# Side-chain requirements of a minibinder for the acetolactate synthase small subunit

An exposed β-strand offers hydrogen bonds that water already satisfies, so a binder must replace that water while also fitting the surrounding side chains. The site on the acetolactate synthase small subunit posed this problem, with a strand flanked by a helix, partly polar loops and a further stretch of sheet. All structures and binding outcomes described here were computed rather than measured.

Target sequence: MTTKNTIAVLVNDHPGVLQRVSGLFGRRGFNIESITVGQSEEVGLSRMVIVTVGDENNLEQIEKQLYKLVDVIKVIDLSSKPMVARELAMIKVKAEPPQRPEIMGVVETFRAAVIDVGTTSLIVQVIGDTEKIDAMIELLKPYGIRELTRTGVTAMIRGNA

Starting minibinder: MTPEEEVLALAREANDDPDARIVSSTRYSVPGPRGDVTYYNATVAVRDLQTGEEKEVSINVEVKDN

Predicted structure:
Amino acid sequence: MTTKNTIAVLVNDHPGVLQRVSGLFGRRGFNIESITVGQSEEVGLSRMVIVTVGDENNLEQIEKQLYKLVDVIKVIDLSSKPMVARELAMIKVKAEPPQRPEIMGVVETFRAAVIDVGTTSLIVQVIGDTEKIDAMIELLKPYGIRELTRTGVTAMIRGNA
Amino acid sequence: MTPEEEVLALAREANDDPDARIVSSTRYSVPGPRGDVTYYNATVAVRDLQTGEEKEVSINVEVKDN
């Protein structure tokens, strides 16, 4: 059965380790939708959050293979438990002065933020789940999206776990 | 390794696609507990493992030695 899973991998950030982690997903037929990587709460350790689509029955095998890598510290299937997940997007939209009030209305409706005002454009920041970001992108398309960047999801398990 | 090289390496490994390429990218900084943290964010074109069609994936990595 093909499922979408959000996996966190904590690693010693030695050269090549992130690539080896990524490769295990690909070799097992798991398409990657996004990867976020950054320093963890401990210096020298990095956390990857990977959103992947593949056969759920093979996911346990990927976890076992990951633990065979000397630099992998911890693997968590975040999507198997209640989690918080967020993605950041920045959207540069064409915004001539007559269109600005309408675009500002969309920004306010989605509780997003204008983070830059150009003479003919606005950059809008939105944080939320994929559905919220997709919906906002669709509403802004008619004005002309000049540039879009989205980070992919980062996430963690709720509570004390 | 530059952030561009790291992102490409991650995408190439994840999709077994030596021709993965960056479609768009940006750098941004946010305040963090030990000062500003800079990220390199990229949209990378890769080959879907099941369909063989081109798709885009998002990769966001922390820039070190910024």

The 66-residue binder paired its third strand with the backbone of target Glu33, Ile35 and Val37, and laid its first helix against target Leu18, Gln19 and Ser22. Each variant was compared with the parent sequence, meaning the best design at that point.

## Ala14His

The Ala14His variant showed greatly reduced predicted binding. In the binder's helix, Ala14 had rested against target Ser22 and Ile32. The variant could not be placed reliably on the target, so its contacts were unknown, but an imidazole ring was plausibly too large for a space occupied by a methyl group.

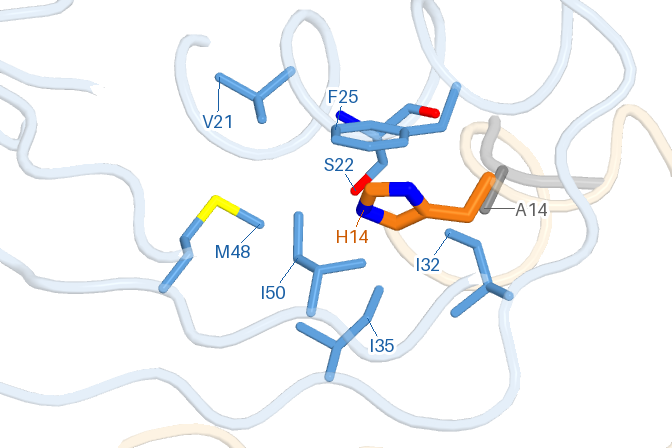
Ala14His overlaid on the parent's pose, with the old side chain in gray, the new one in orange and target residues, including Ser22, Phe25 and Ile32, in blue. Each close-up shows one of several predicted models, with close polar atoms joined by dashes; a bond that most other predictions lack is treated as absent in the text.

## Leu49Phe

The Leu49Phe variant's engagement with the target likely faded. Binder loop residue Leu49 had touched target Gly26, Gly29 and Asn31 and formed a backbone hydrogen bond to Asn31. Phenylalanine retained only the Gly29 contact, and binder Gln50 also lost its bond to Asn31, suggesting that the rigid ring unsettled the loop.

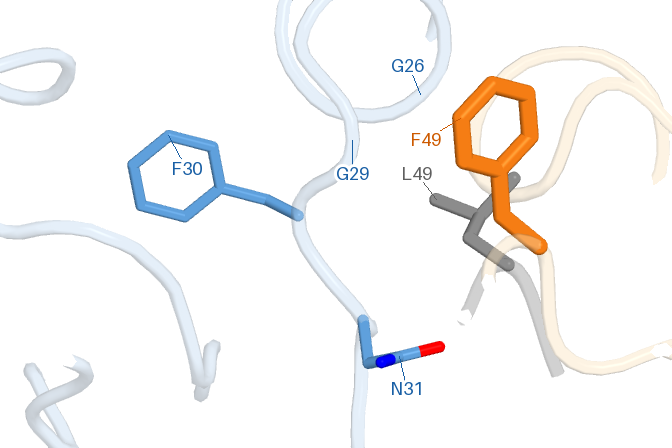
Leu49Phe beside target Gly26, Gly29, Phe30 and Asn31.

## Ala14Val

Ala14Val probably impaired binding. Valine kept alanine's contacts with target Ser22 and Ile32, while binder Asn41 lost contact with target Thr151. Together with the histidine result, this implied little spare room at position 14.

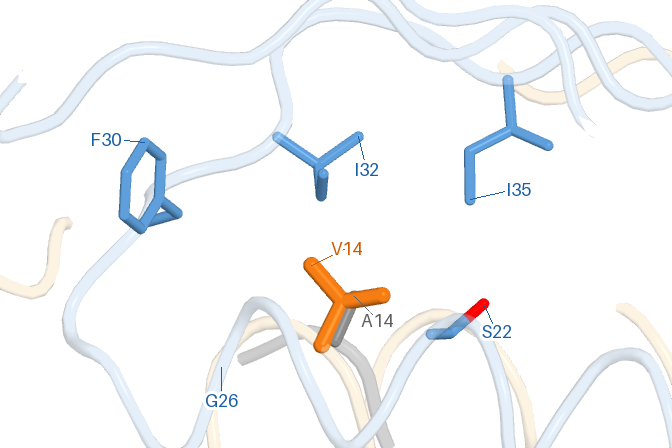
Ala14Val near target Ser22, Ile32 and Ile35.

## Glu62Gln

With Glu62Gln, binding was predicted to be better, and the variant became the parent sequence. This third-strand position kept its hydrogen bonds to the backbones of target Val37 and Gln39 and its contact with Gly38, but no longer packed against Gln39. No new contact explained the gain, although a neutral amide may have cost less than a carboxylate to withdraw from water.

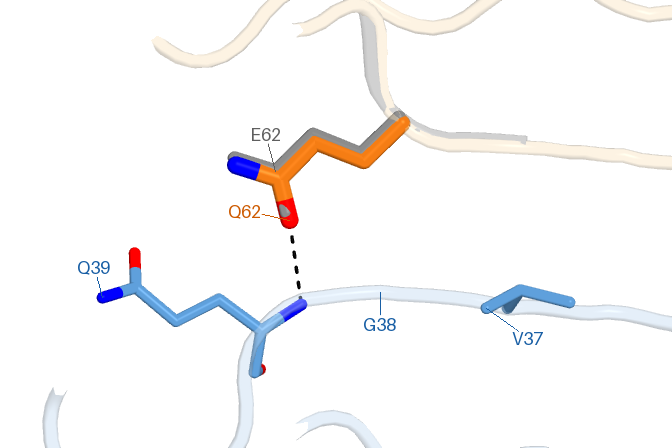
Glu62Gln alongside target Val37, Gly38 and Gln39.

## Ala9Gln

When Ala9Gln was introduced, modelled binding stayed about the same, and alanine was retained. Both residues reached target Gln19 from the binder's helix, and the longer side chain found no additional partner.

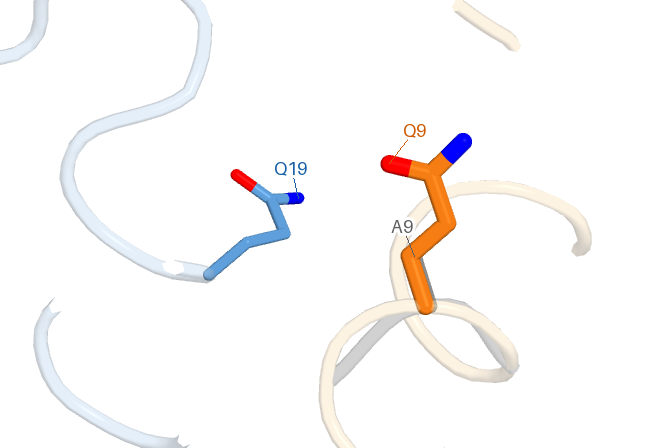
Ala9Gln next to target Gln19.

## Arg34Asp

The Arg34Asp variant showed essentially unchanged predicted binding and was not adopted. Arg34, in a binder loop, had only grazed target Gln39, and aspartate made no lasting contact. The position appeared too peripheral for charge reversal to matter.

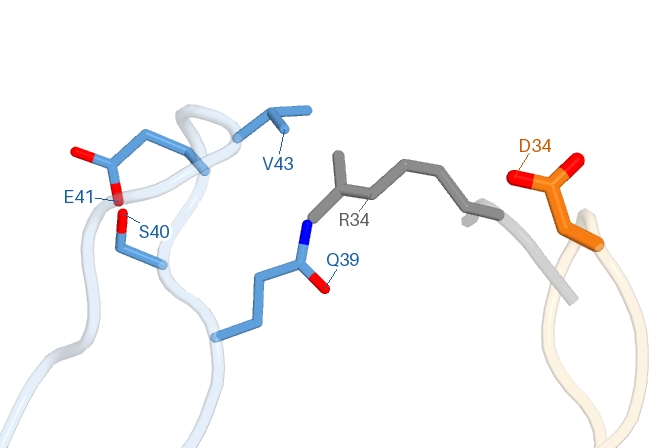
Arg34Asp with target Gln39, Ser40, Glu41 and Val43.

## Asn15Met

The Asn15Met variant's engagement with the target was predicted to intensify, and the substitution joined Glu62Gln in the parent sequence. Asn15 of the binder's helix had hydrogen-bonded to target Asn31, whereas methionine lay against both Asn31 and Ile32. The added nonpolar contact apparently outweighed the loss of that bond and of those from binder Lys55 to target Asn31 and from the binder's Leu10 backbone to target Ser22.

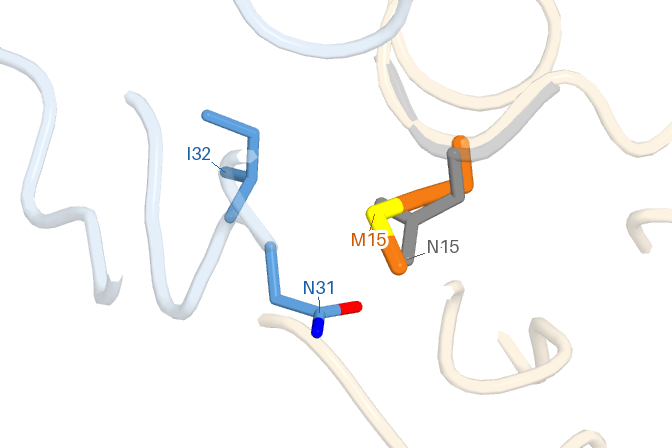
Asn15Met beside target Asn31 and Ile32.

## Met15Leu

Met15Leu was predicted to impair binding, so methionine stayed. Leucine still touched target Asn31 and Ile32, and binder Lys55 gained hydrogen bonds to both. However, binder Leu49 lost contact with target Gly26 and Phe30, and binder Gln50 lost its bond to the target's Gly29 backbone. A branched side chain may have accommodated this loop less readily than flexible methionine.

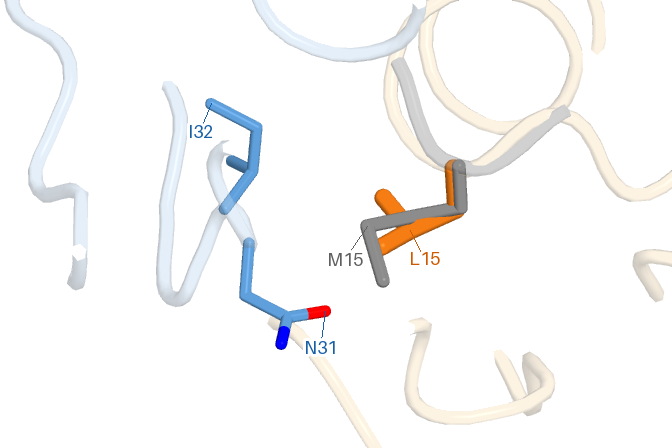
Met15Leu with target Asn31 and Ile32.

## Thr26Val

With Thr26Val, binding was expected to be comparable, and the parent sequence was kept. Both of these similarly shaped residues met target Thr149 from the binder's first strand, suggesting that the hydroxyl contributed little.

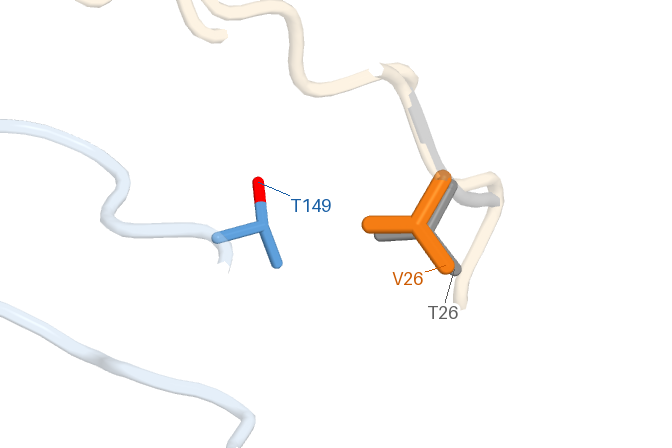
Thr26Val next to target Thr149.

## Leu10Gln

When Leu10Gln was introduced, computed binding weakened sharply. Leu10 had projected from the binder's helix onto target Leu18, Gln19 and Ile35. Glutamine gained a hydrogen bond to target Ser22 but lost Ile35, and binder Glu13 lost contact with target Gln19. The new bond probably could not repay the cost of placing an amide among hydrophobic residues.

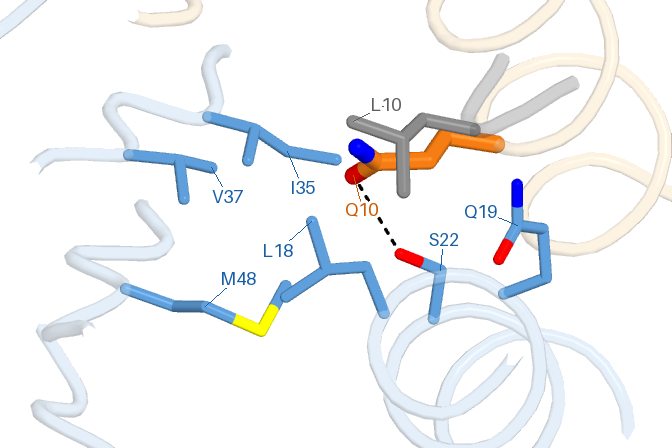
Leu10Gln among target Leu18, Gln19, Ser22 and Ile35.

## Ser58Thr

The Ser58Thr variant showed about the same predicted binding and was set aside. This third-strand position remained paired with target Glu33 and Ile35, while exchanging a hydrogen bond to the target's Arg150 backbone for contact with Thr151. Binder Asn41 lost its own Thr151 contact and now touched target Thr149 without a hydrogen bond. These exchanges seemed to balance.

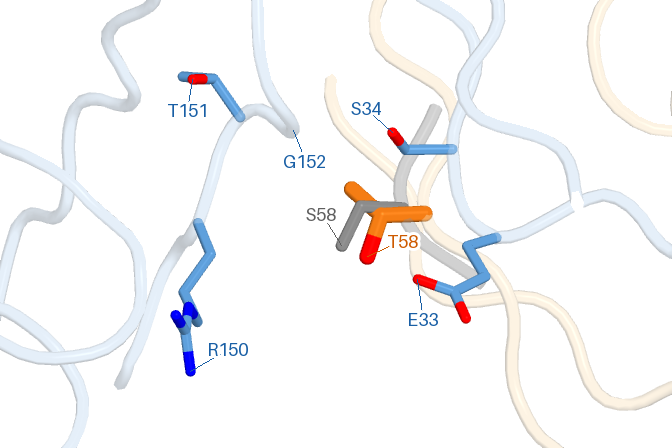
Ser58Thr near target Glu33, Ser34, Arg150 and Thr151.

## Asn41Trp

The Asn41Trp variant's modelled engagement with the target faded. From the binder's second strand, Asn41 had hydrogen-bonded to target Thr149 and touched Thr151. Tryptophan spread across target Leu88, Met90, Thr149 and Thr151, but that bond disappeared, as did the one from binder Ser58 to the target's Arg150 backbone. Broader coverage apparently did not compensate for disturbing this polar patch.

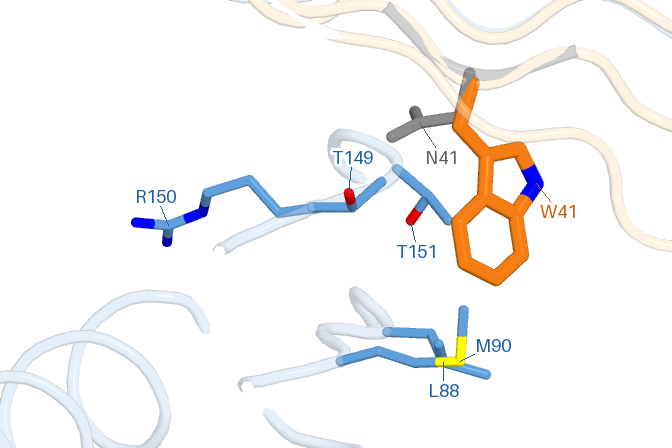
Asn41Trp with target Leu88, Met90, Thr149 and Thr151.

## Ser58Pro

Ser58Pro made little difference to predicted binding and was not carried forward. Proline, which has neither a backbone NH nor a hydroxyl, lost the hydrogen bonds to target Glu33 and Arg150 but stayed paired with Ile35. New contacts with target Ser34, Thr151 and Gly152 may have offset those losses.

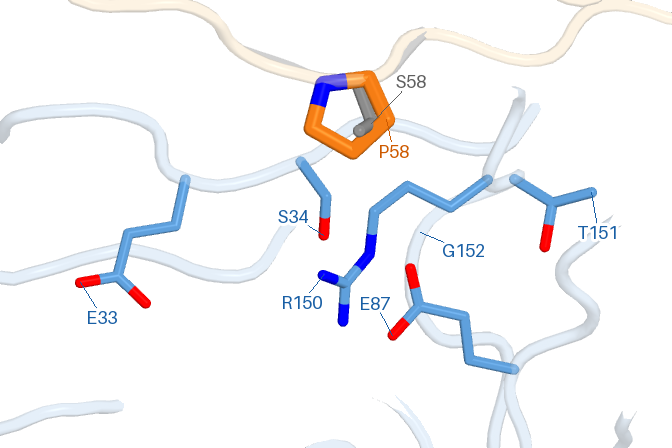
Ser58Pro near target Glu33, Ser34, Thr151 and Gly152.

## Asp65Arg

With Asp65Arg, binding was predicted to be better, and the substitution entered the parent sequence. Asp65, near the binder's C-terminus, had made no persistent contact. Arginine formed a salt bridge with target Asp13, replacing the one from binder Lys64. It also lay along target Val37, Gly38 and Gln39 and hydrogen-bonded to Ser46. Its length and positive charge plausibly let it cover the strand's end while reaching the acidic loop residue.

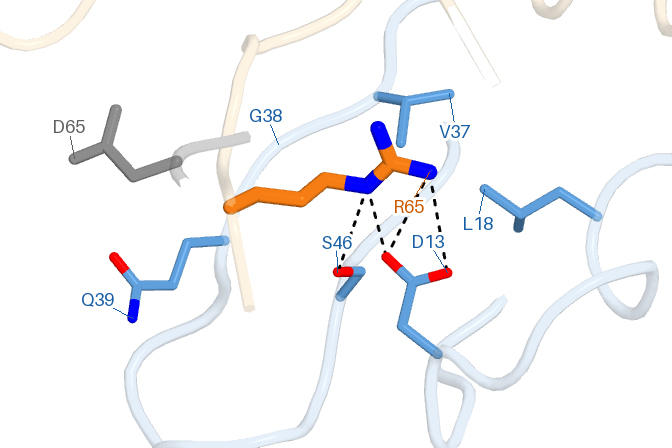
Asp65Arg, with the old binder overlaid on the new pose, near target Asp13, Val37, Gly38, Gln39 and Ser46.

## Leu10Tyr

When Leu10Tyr was introduced, predicted binding weakened. Tyrosine retained target Leu18 and Gln19 and reached Met48, but lost Ile35 and the backbone hydrogen bond to Ser22. Binder Arg65 also lost target Val37 and Gly38 and ceded the Asp13 salt bridge to binder Lys64. Like glutamine, tyrosine seemed a poorer match than leucine for the aliphatic surface around Ile35.

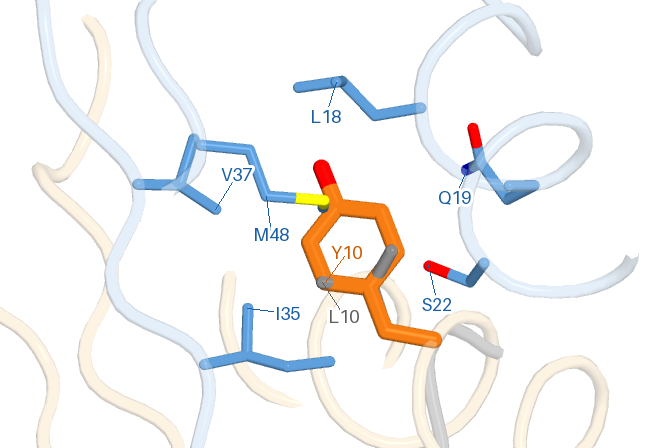
Leu10Tyr among target Leu18, Gln19, Ile35 and Met48.

## Gln62Arg

The Gln62Arg variant showed greatly reduced predicted binding. Arginine stayed paired with target Val37 but left Gly38, touching Gln39 and bonding to its side chain instead of its backbone. Binder Arg65 again lost target Asp13, Val37 and Gly38, with binder Lys64 taking the salt bridge. Crowding or repulsion between the nearby arginines may have contributed.

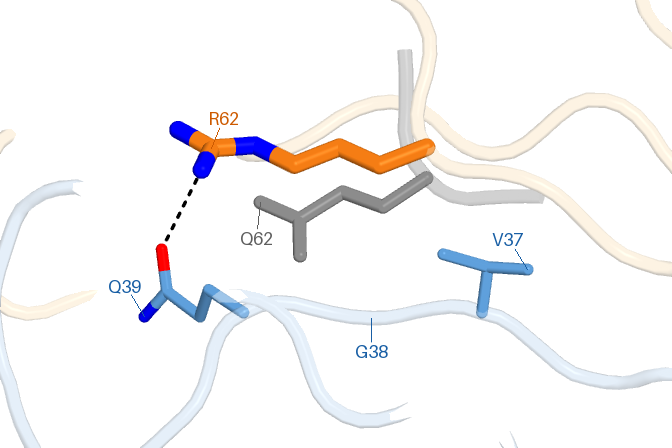
Gln62Arg alongside target Val37, Gly38 and Gln39.

## Glu6Ser

The Glu6Ser variant's engagement with the target was predicted to fade. Glu6 of the binder's helix had only brushed target Leu18 and Gln19, and serine had no stable partner, so local contacts offered little explanation. The same rearrangement of binder Arg65 and Lys64 recurred, although its link to this substitution was unclear.

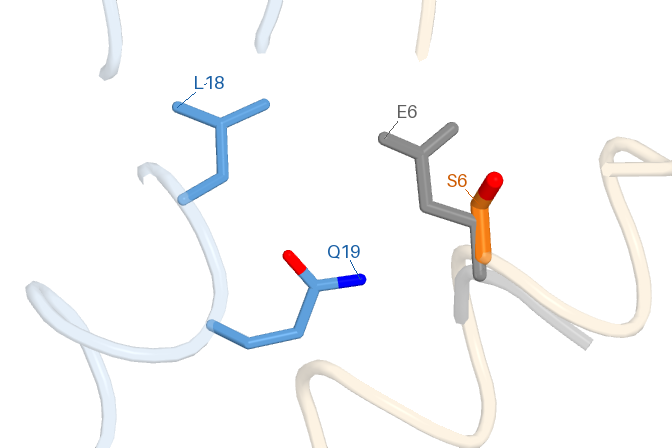
Glu6Ser near target Leu18 and Gln19.

## Asn15Met + Glu62Gln + Asp65Arg

The best design carried Asn15Met + Glu62Gln + Asp65Arg. It was predicted to bind far better than the starting minibinder, and its interface was modelled with confidence.

Final sequence: MTPEEEVLALAREAMDDPDARIVSSTRYSVPGPRGDVTYYNATVAVRDLQTGEEKEVSINVQVKRN

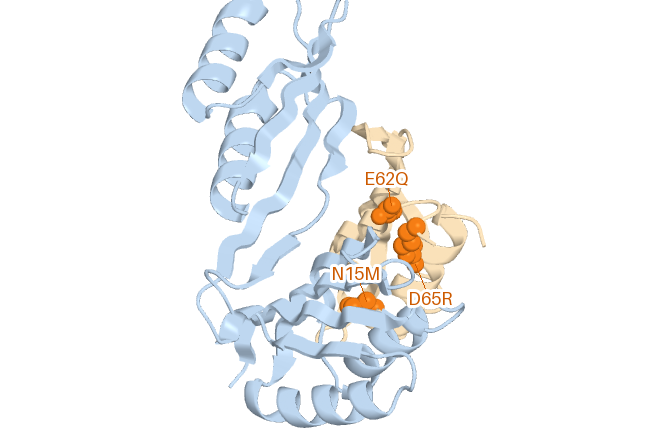
The final complex, with the target in pale blue, the binder in pale orange and the side chains introduced by Asn15Met + Glu62Gln + Asp65Arg as orange spheres.

The predictions favored an interface built on backbone pairing between binder positions 58, 60 and 62 and target Glu33, Ile35 and Val37. In the binder's helix, they preferred aliphatic leucine at 10, small alanine at 14 and flexible, nonpolar methionine at 15. Elsewhere in the binder, they favored leucine at 49, hydrogen-bonding asparagine at 41, neutral glutamine at 62 and arginine at 65 to reach target Asp13. Binder positions 9, 26, 34 and 58 tolerated the substitutions tested, while Glu6 was better retained. The changes to avoid, by these predictions, were added bulk at 14, polarity at 10, branching at 15, aromatic rings at 10, 41 or 49, and charge at 62, particularly that of arginine.